# Editing a nanobody against a DUF2093 protein

The target is a DUF2093 domain-containing protein from Phenylobacterium sp.

Target sequence: MDASNKTGGPDLAVIHYGDGDFTVVRPGRFVLCAVSGVKIPLEALRYWSAVQQEAYAGPSEALTRWRGLNP

Starting nanobody: EVQLVESGGGLVQPGGSLTLSCAASGFTFSKFIMAWYRQAPGKKRELVAGIDMFGETTYMDSVKGRFTISRDNAKNSVYLQMNSLRAEDTAVYYCAAVEFGVAPIIGYWGQGTLVTVSS

Structure prediction before any mutation:
């Protein structure tokens, strides 16, 4: 019943998303996609918005979010 | 100066096919996700298909199996092959180019090309 295996907790990284790069604020194994909620391993992190401070799992999520921000 | 120039739209009968093209200039094409959106009168612009710089594709459900997106980085172009067209595919189709991981996210739109599917 320990919550250690949920999508949050000690394995969830805290990232500052910058222009062309990101900085690890709190170490972890993954972040969550802002659109789908799936885990994104830090080594697979490719799509983000610095303005929204969000990451996206793939092109579907990224383009869906971009459309919503640019009506 | 950035340009996205769509072509290939027109009038086609249901069940027909069209190929849309989008020629890009003025930016580093290989850094951008390329996409086709469409907008029917009175409706919101919706994502039809996208293709990232690694070749990973996405499609809206209603076009899967009928539409194919592709890109040619040597020609700075993206294409949408549309088969088995239906009346509900009637819309203005827009090419879009988006670069994520920059501040702010960079996005460009083309002027659109009209596709009309009618008997």
């Amino acid at each position: 019943m320990d919550a250690s295996n949920k999508t949050g907790g000690p394995d969830l990284a805290v990232i500052h998303y910058g222009d062309g790069d990101f900085t690890v604020v709190r170490p972890g194994r993954f972040v969550l996609c802002a659109v789908s909620g799936v885990k994104i391993p830090l080594e697979a992190l490719r799509y983000w918005s610095a303005v929204q401070q969000e990451a996206y799992a793939g092109p579907s999520e990224a383009l869906t979010r971009w459309r919503g921000l640019n009506p | 100066e950035v340009q996205l120039v769509e072509s290939g739209g027109g009038l086609v009968q249901p069940g027909g096919s069209l190929t849309l093209s989008c020629a890009a200039s003025g930016f580093t094409f290989s850094k951008f996700i390329m996409a086709w959106y469409r907008q029917a009168p009175g409706k919101k612009r919706e994502l039809v298909a996208g293709i990232d710089m690694f070749g990973e594709t996405t499609y809206m459900d209603s076009v899967k199996g009928r539409f194919t997106i592709s890109r040619d980085n040597a020609k700075n172009s993206v294409y949408l092959q549309m088969n088995s067209l239906r009346a509900e595919d009637t819309a203005v189709y827009y090419c879009a180019a988006v670069e994520f991981g920059v501040a702010p996210i960079i996005g460009y739109w083309g002027q659109g090309t009209l596709v009309t599917v009618s008997s």

The site on the target combines a helix bearing Pro59, Ala62, Leu63 and Trp66 with loops that include Asp19, Gly20, Arg46 through Val51, and Tyr56. Numbering runs sequentially along each chain, without an antibody scheme.

All structures and binding outcomes here are computed rather than measured, and may be mistaken. Each step edits the best nanobody so far, called the reference.

## Step 1: G50M

Is it correct to say that G50M is predicted to outperform the starting design?

Result: Correct, and it becomes the reference. In CDR2, Gly50 only grazes the target's Leu63, whereas methionine rests against both Pro59 and Leu63. It probably fills a gap over this nonpolar face of the helix.

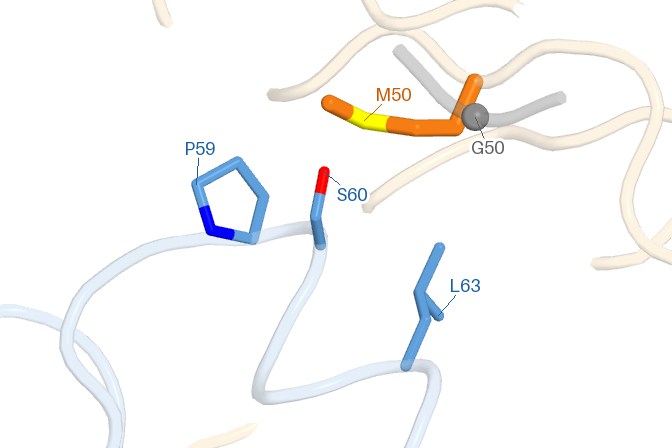
G50M, with the old residue gray, the new one orange, and target Pro59, Ser60 and Leu63 blue. Throughout, dashed lines are the polar contacts of just the one model drawn; the text goes by what most predictions agree on, which may be fewer bonds.

## Step 2: F100Q

Is F100Q likely to strengthen binding?

Result: No, it is predicted to weaken it greatly. Phe100 in CDR3 nestles among target Tyr47, Tyr56, Ala62, Leu63 and Trp66. With glutamine, no reliable bound arrangement emerges; a polar amide presumably suits this largely hydrophobic pocket poorly.

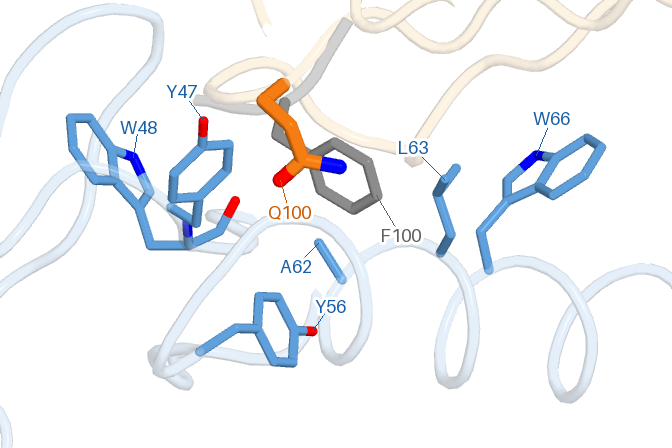
F100Q beside target Tyr47, Tyr56, Leu63 and Trp66.

## Step 3: A35L, M53W, G101L, I105N

Do A35L, M53W, G101L and I105N leave the target bound more firmly?

Result: No, far less firmly in the prediction. In the reference, Ala35 brushes target Leu63, Met53 meets target Tyr47, Gly101 hydrogen-bonds to the target's backbone, and Ile105 touches target Ser49. The variant cannot be placed with confidence, and no single edit can be blamed.

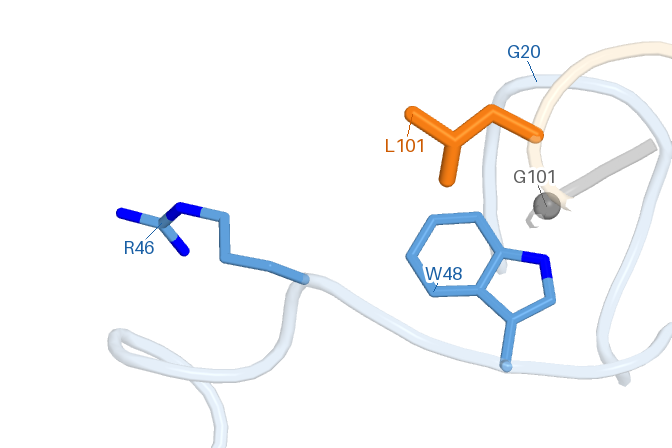
G101L with target Gly20, Arg46 and Trp48.

## Step 4: G101V

Claim: G101V and the reference are predicted to bind about equally. True or false?

Result: False; modelled binding is worse. Gly101 in CDR3 forms backbone hydrogen bonds with target Gly20 and Trp48. Valine touches both residues but loses the bond to Trp48, perhaps because its branched side chain hinders a close backbone approach.

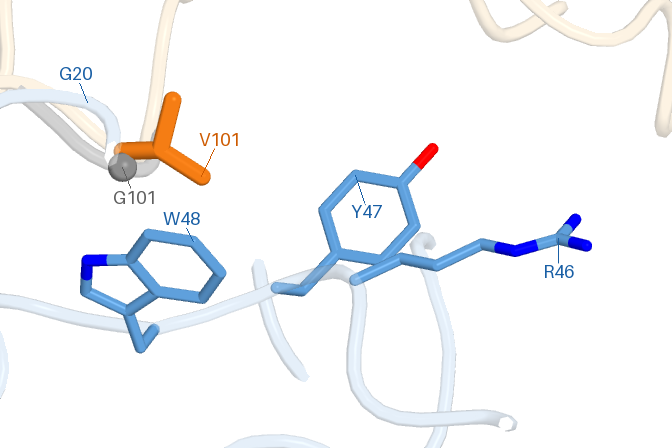
G101V near target Gly20 and Trp48.

## Step 5: G101N

Is it correct to expect G101N to outperform the reference?

Result: Correct; predicted binding is far better, and this becomes the reference. Asparagine keeps glycine's backbone bonds, lies against target Trp48 and adds hydrogen bonds to the backbone of target Arg46 and Trp48. Its amide appears to satisfy polar groups that valine's side chain cannot.

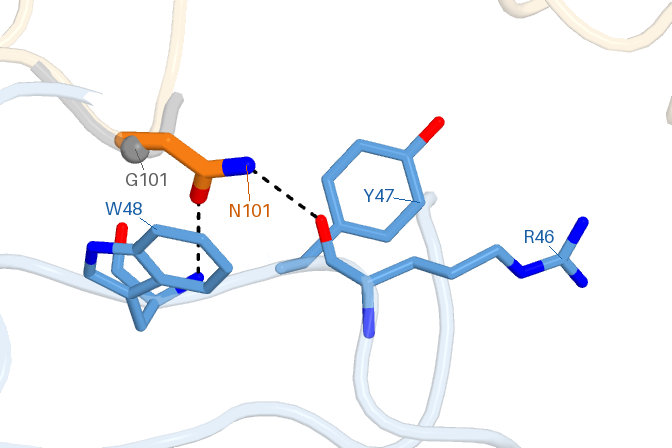
G101N alongside target Arg46, Tyr47 and Trp48.

## Step 6: M50G, F54D, N101G, A103P

Are M50G, F54D, N101G and A103P likely to strengthen binding?

Result: No, computed binding is much weaker. Asp54 replaces phenylalanine's packing against target Arg46 with a salt bridge, and Pro103 reaches target Ala50 as well as Asp19. However, the binder gives up Met50's packing and Asn101's side-chain bonds. These losses plausibly dominate, though this step cannot separate the edits.

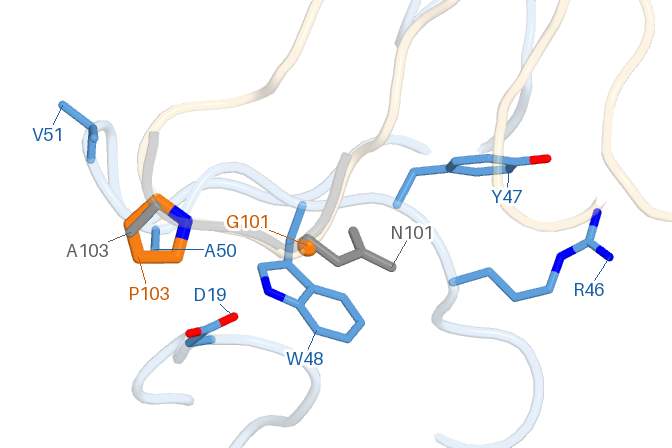
N101G and A103P with target Asp19, Arg46, Trp48 and Ala50.

## Step 7: F32Y, M53G, F54R, E99L

Is the target held more firmly after F32Y, M53G, F54R and E99L?

Result: Yes, in the prediction, and all four edits enter the reference. Binder positions 32 and 99 make no lasting target contact before or after. Gly53 loses methionine's contact with target Tyr47, while Arg54 lies against target Arg46 as phenylalanine does, but brings like charges together. The contacts do not explain the gain.

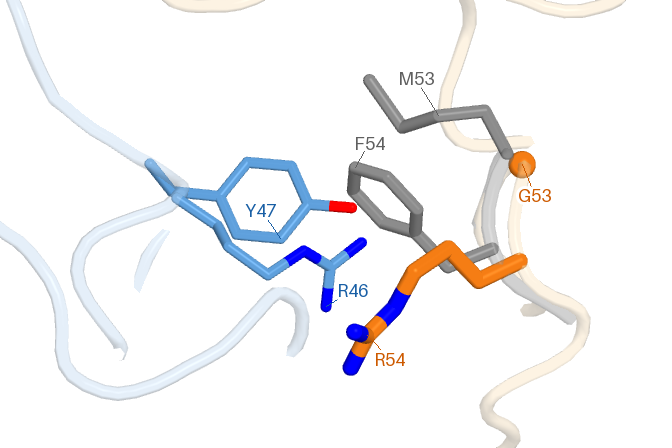
F54R and M53G beside target Arg46 and Tyr47.

## Step 8: N101G

Claim: N101G leaves predicted binding about the same. True or false?

Result: False; the variant is predicted to bind worse. Glycine retains the backbone pairing but lacks the side-chain bonds to target Arg46 and Trp48. New contacts elsewhere, with target Asp19 and Trp66, apparently cannot make up for the amide.

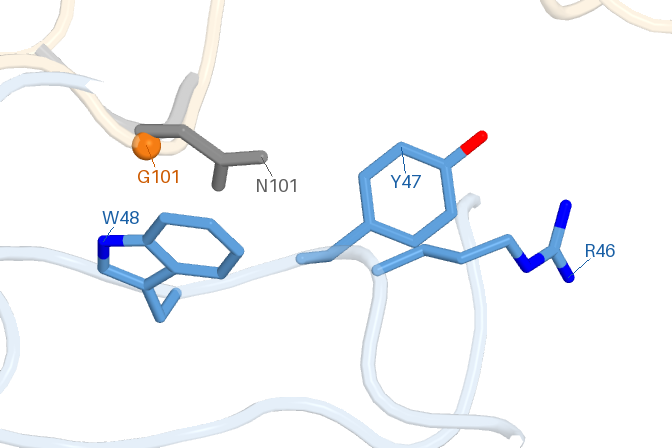
N101G near target Arg46, Tyr47 and Trp48.

## Step 9: A103Y

Is it correct to say that A103Y improves modelled binding?

Result: Incorrect; it underperforms the reference. Ala103 in CDR3 touches target Asp19. Tyrosine keeps that contact, hydrogen-bonds to Asp19 through its own backbone and reaches target Ala50 and Val51. These added contacts leave the decline unexplained.

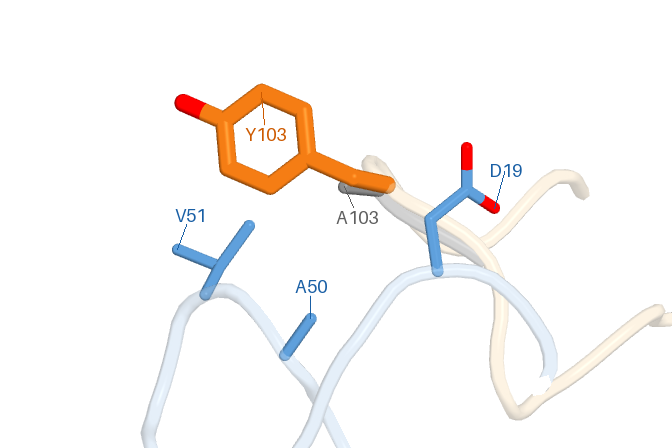
A103Y with target Asp19, Ala50 and Val51.

## Step 10: E56I

Is E56I likely to strengthen binding?

Result: No, it is predicted to be about neutral, so the reference keeps Glu56. Isoleucine at this CDR2 position drops the salt bridge to target Arg46 but still meets target Pro59. The bridge may contribute little, as is common for charge pairs exposed to water.

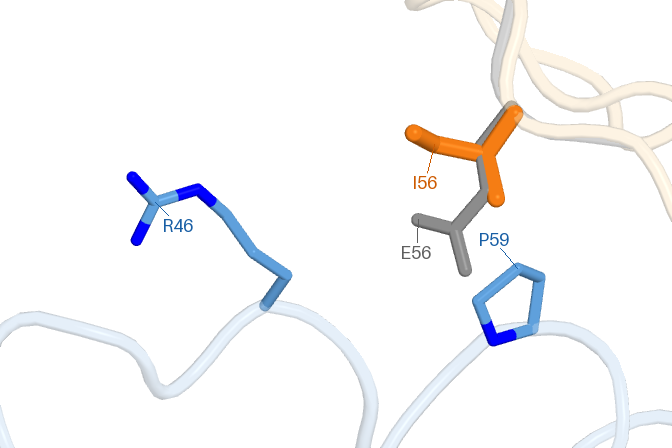
E56I beside target Arg46 and Pro59.

## Step 11: F100M

Does F100M leave the target bound more firmly than the reference does?

Result: No, less firmly, as modelled. Methionine preserves phenylalanine's contacts with target Tyr47, Tyr56 and Ala62 but loses Leu63 and Trp66. Hydrophobicity alone seems insufficient; the broad, flat ring probably spans the pocket better.

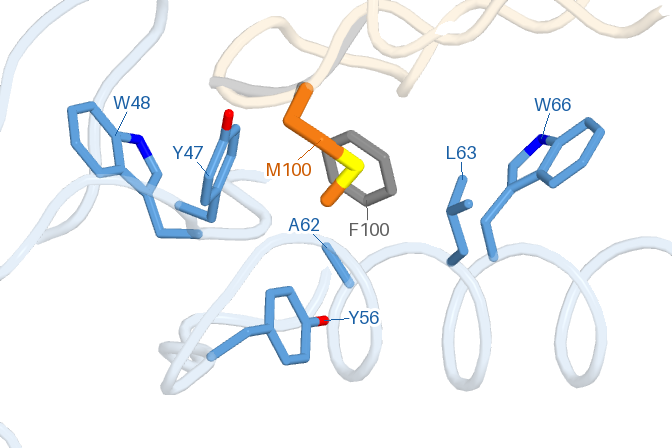
F100M among target Tyr47, Tyr56, Ala62, Leu63 and Trp66.

## Step 12: M50R, T58A, N101V, G107A

Claim: the variant with M50R, T58A, N101V and G107A is expected to match the reference. True or false?

Result: False; predicted binding is far worse, with no dependable model of the complex. In the reference, Thr58 contacts target Ser60 and Gly107 skims target Trp66. Arg50 would bring charge to the nonpolar patch that methionine covers, and Val101 lacks asparagine's amide. Either could hurt, but neither is isolated here.

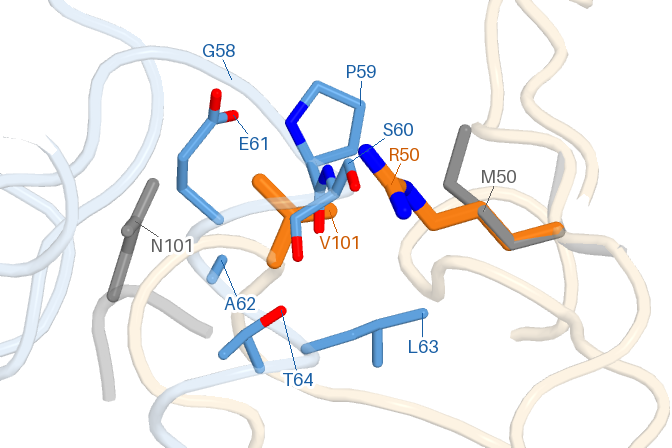
N101V and M50R laid onto the reference pose, with target Pro59, Ser60 and Leu63.

## Step 13: M50G, R54F, L99E, I106L

Is it correct to expect M50G, R54F, L99E and I106L together to outperform the reference?

Result: Incorrect; computed binding falls far short. Gly50 loses methionine's packing on the target helix, and Phe54 touches target Arg46 without arginine's like charge. Binder positions 99 and 106 have no persistent target contact in either design. The lost packing is a plausible contributor.

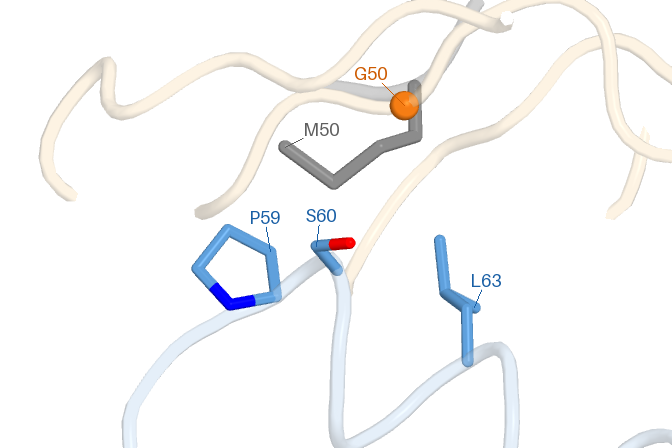
M50G with target Pro59, Ser60 and Leu63.

## Step 14: M50G

Is M50G alone likely to strengthen binding?

Result: No, it is predicted to weaken it. Methionine's packing against target Pro59 and Leu63 dwindles to a glancing touch on Leu63, although binder Ala35 and Tyr37 gain helix contacts. The decline is smaller than in step 13, suggesting that the other edits there carry a combined cost.

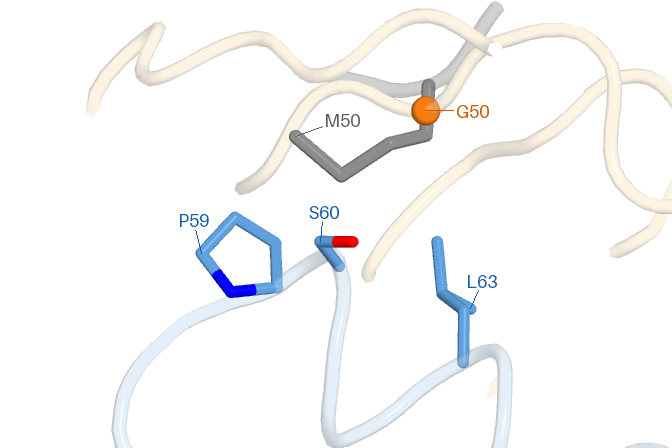
M50G alone, beside target Pro59, Ser60 and Leu63.

## Step 15: D52M, R54W, N101F, I105T

Do D52M, R54W, N101F and I105T give a firmer hold on the target?

Result: No, the predicted hold is far weaker, and the binder's placement is uncertain. In the reference, Asp52 forms a salt bridge with target Arg46 and a hydrogen bond with target Tyr47. Methionine cannot reproduce these, nor can Phe101 replace asparagine's side-chain bonds. The binder residues facing target Arg46 and Ser49 at positions 54 and 105 also change, so the cause remains unresolved.

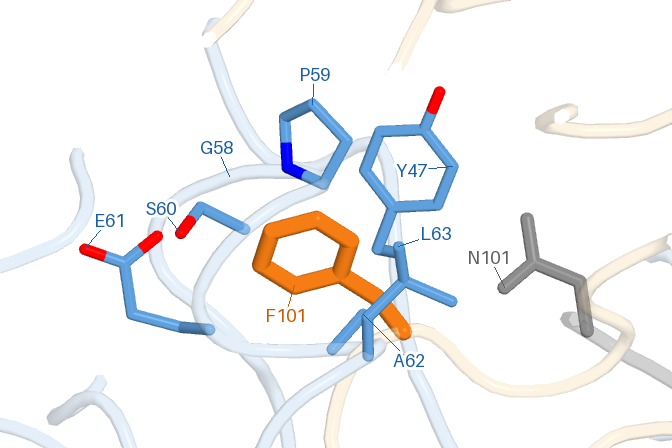
N101F laid onto the reference pose, with target Tyr47, Pro59 and Leu63.

## Step 16: F100Y

Claim: F100Y and the reference are predicted to bind about equally. True or false?

Result: False; modelled binding is far worse. Tyrosine keeps contact with target Tyr47, Tyr56 and Ala62 and hydrogen-bonds to Ala62's backbone, but loses target Leu63 and Trp66. Accommodating the hydroxyl may shift the ring away from that side of the pocket.

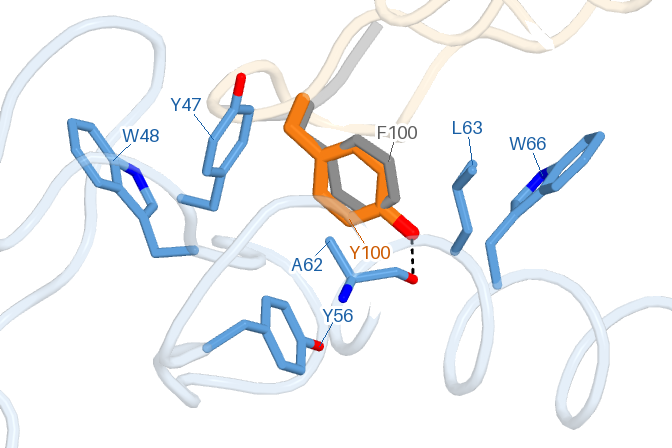
F100Y among target Tyr47, Tyr56, Ala62, Leu63 and Trp66.

## The final design

The best design comes from step 7 and carries F32Y, G50M, M53G, F54R, E99L and G101N. It is predicted to bind far better than the start, with a confidently modelled interface.

Final sequence: EVQLVESGGGLVQPGGSLTLSCAASGFTFSKYIMAWYRQAPGKKRELVAMIDGRGETTYMDSVKGRFTISRDNAKNSVYLQMNSLRAEDTAVYYCAAVLFNVAPIIGYWGQGTLVTVSS

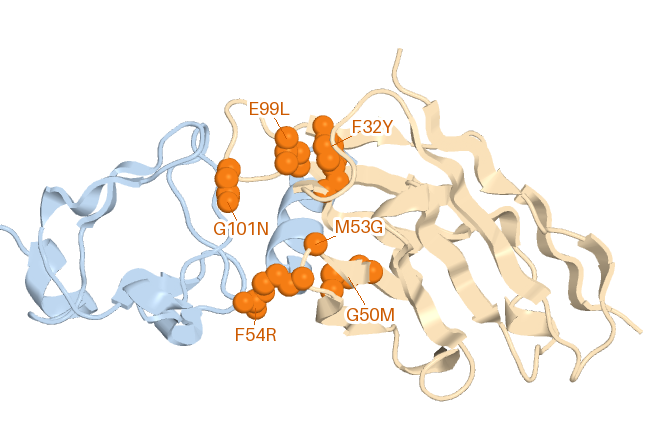
The final complex, with the target pale blue, the binder pale orange and side chains that differ from the start as orange spheres.

## What this target wants

The predictions favor an interface built on three binder positions: methionine at 50 over target Pro59 and Leu63, phenylalanine at 100 spanning the pocket from target Tyr47 to Trp66, and asparagine at 101 bonding to the target's loop backbone. They also favor Tyr32, Gly53, Arg54 and Leu99 in the binder as a group, while position 56 accepts glutamate or isoleucine.

They disfavor glycine at binder position 50; glutamine, methionine or tyrosine at 100; glycine or valine at 101; and tyrosine at 103. Extra contacts alone do not ensure better predicted binding, and an added hydrogen bond appears a poor trade for a close fit in the hydrophobic pocket.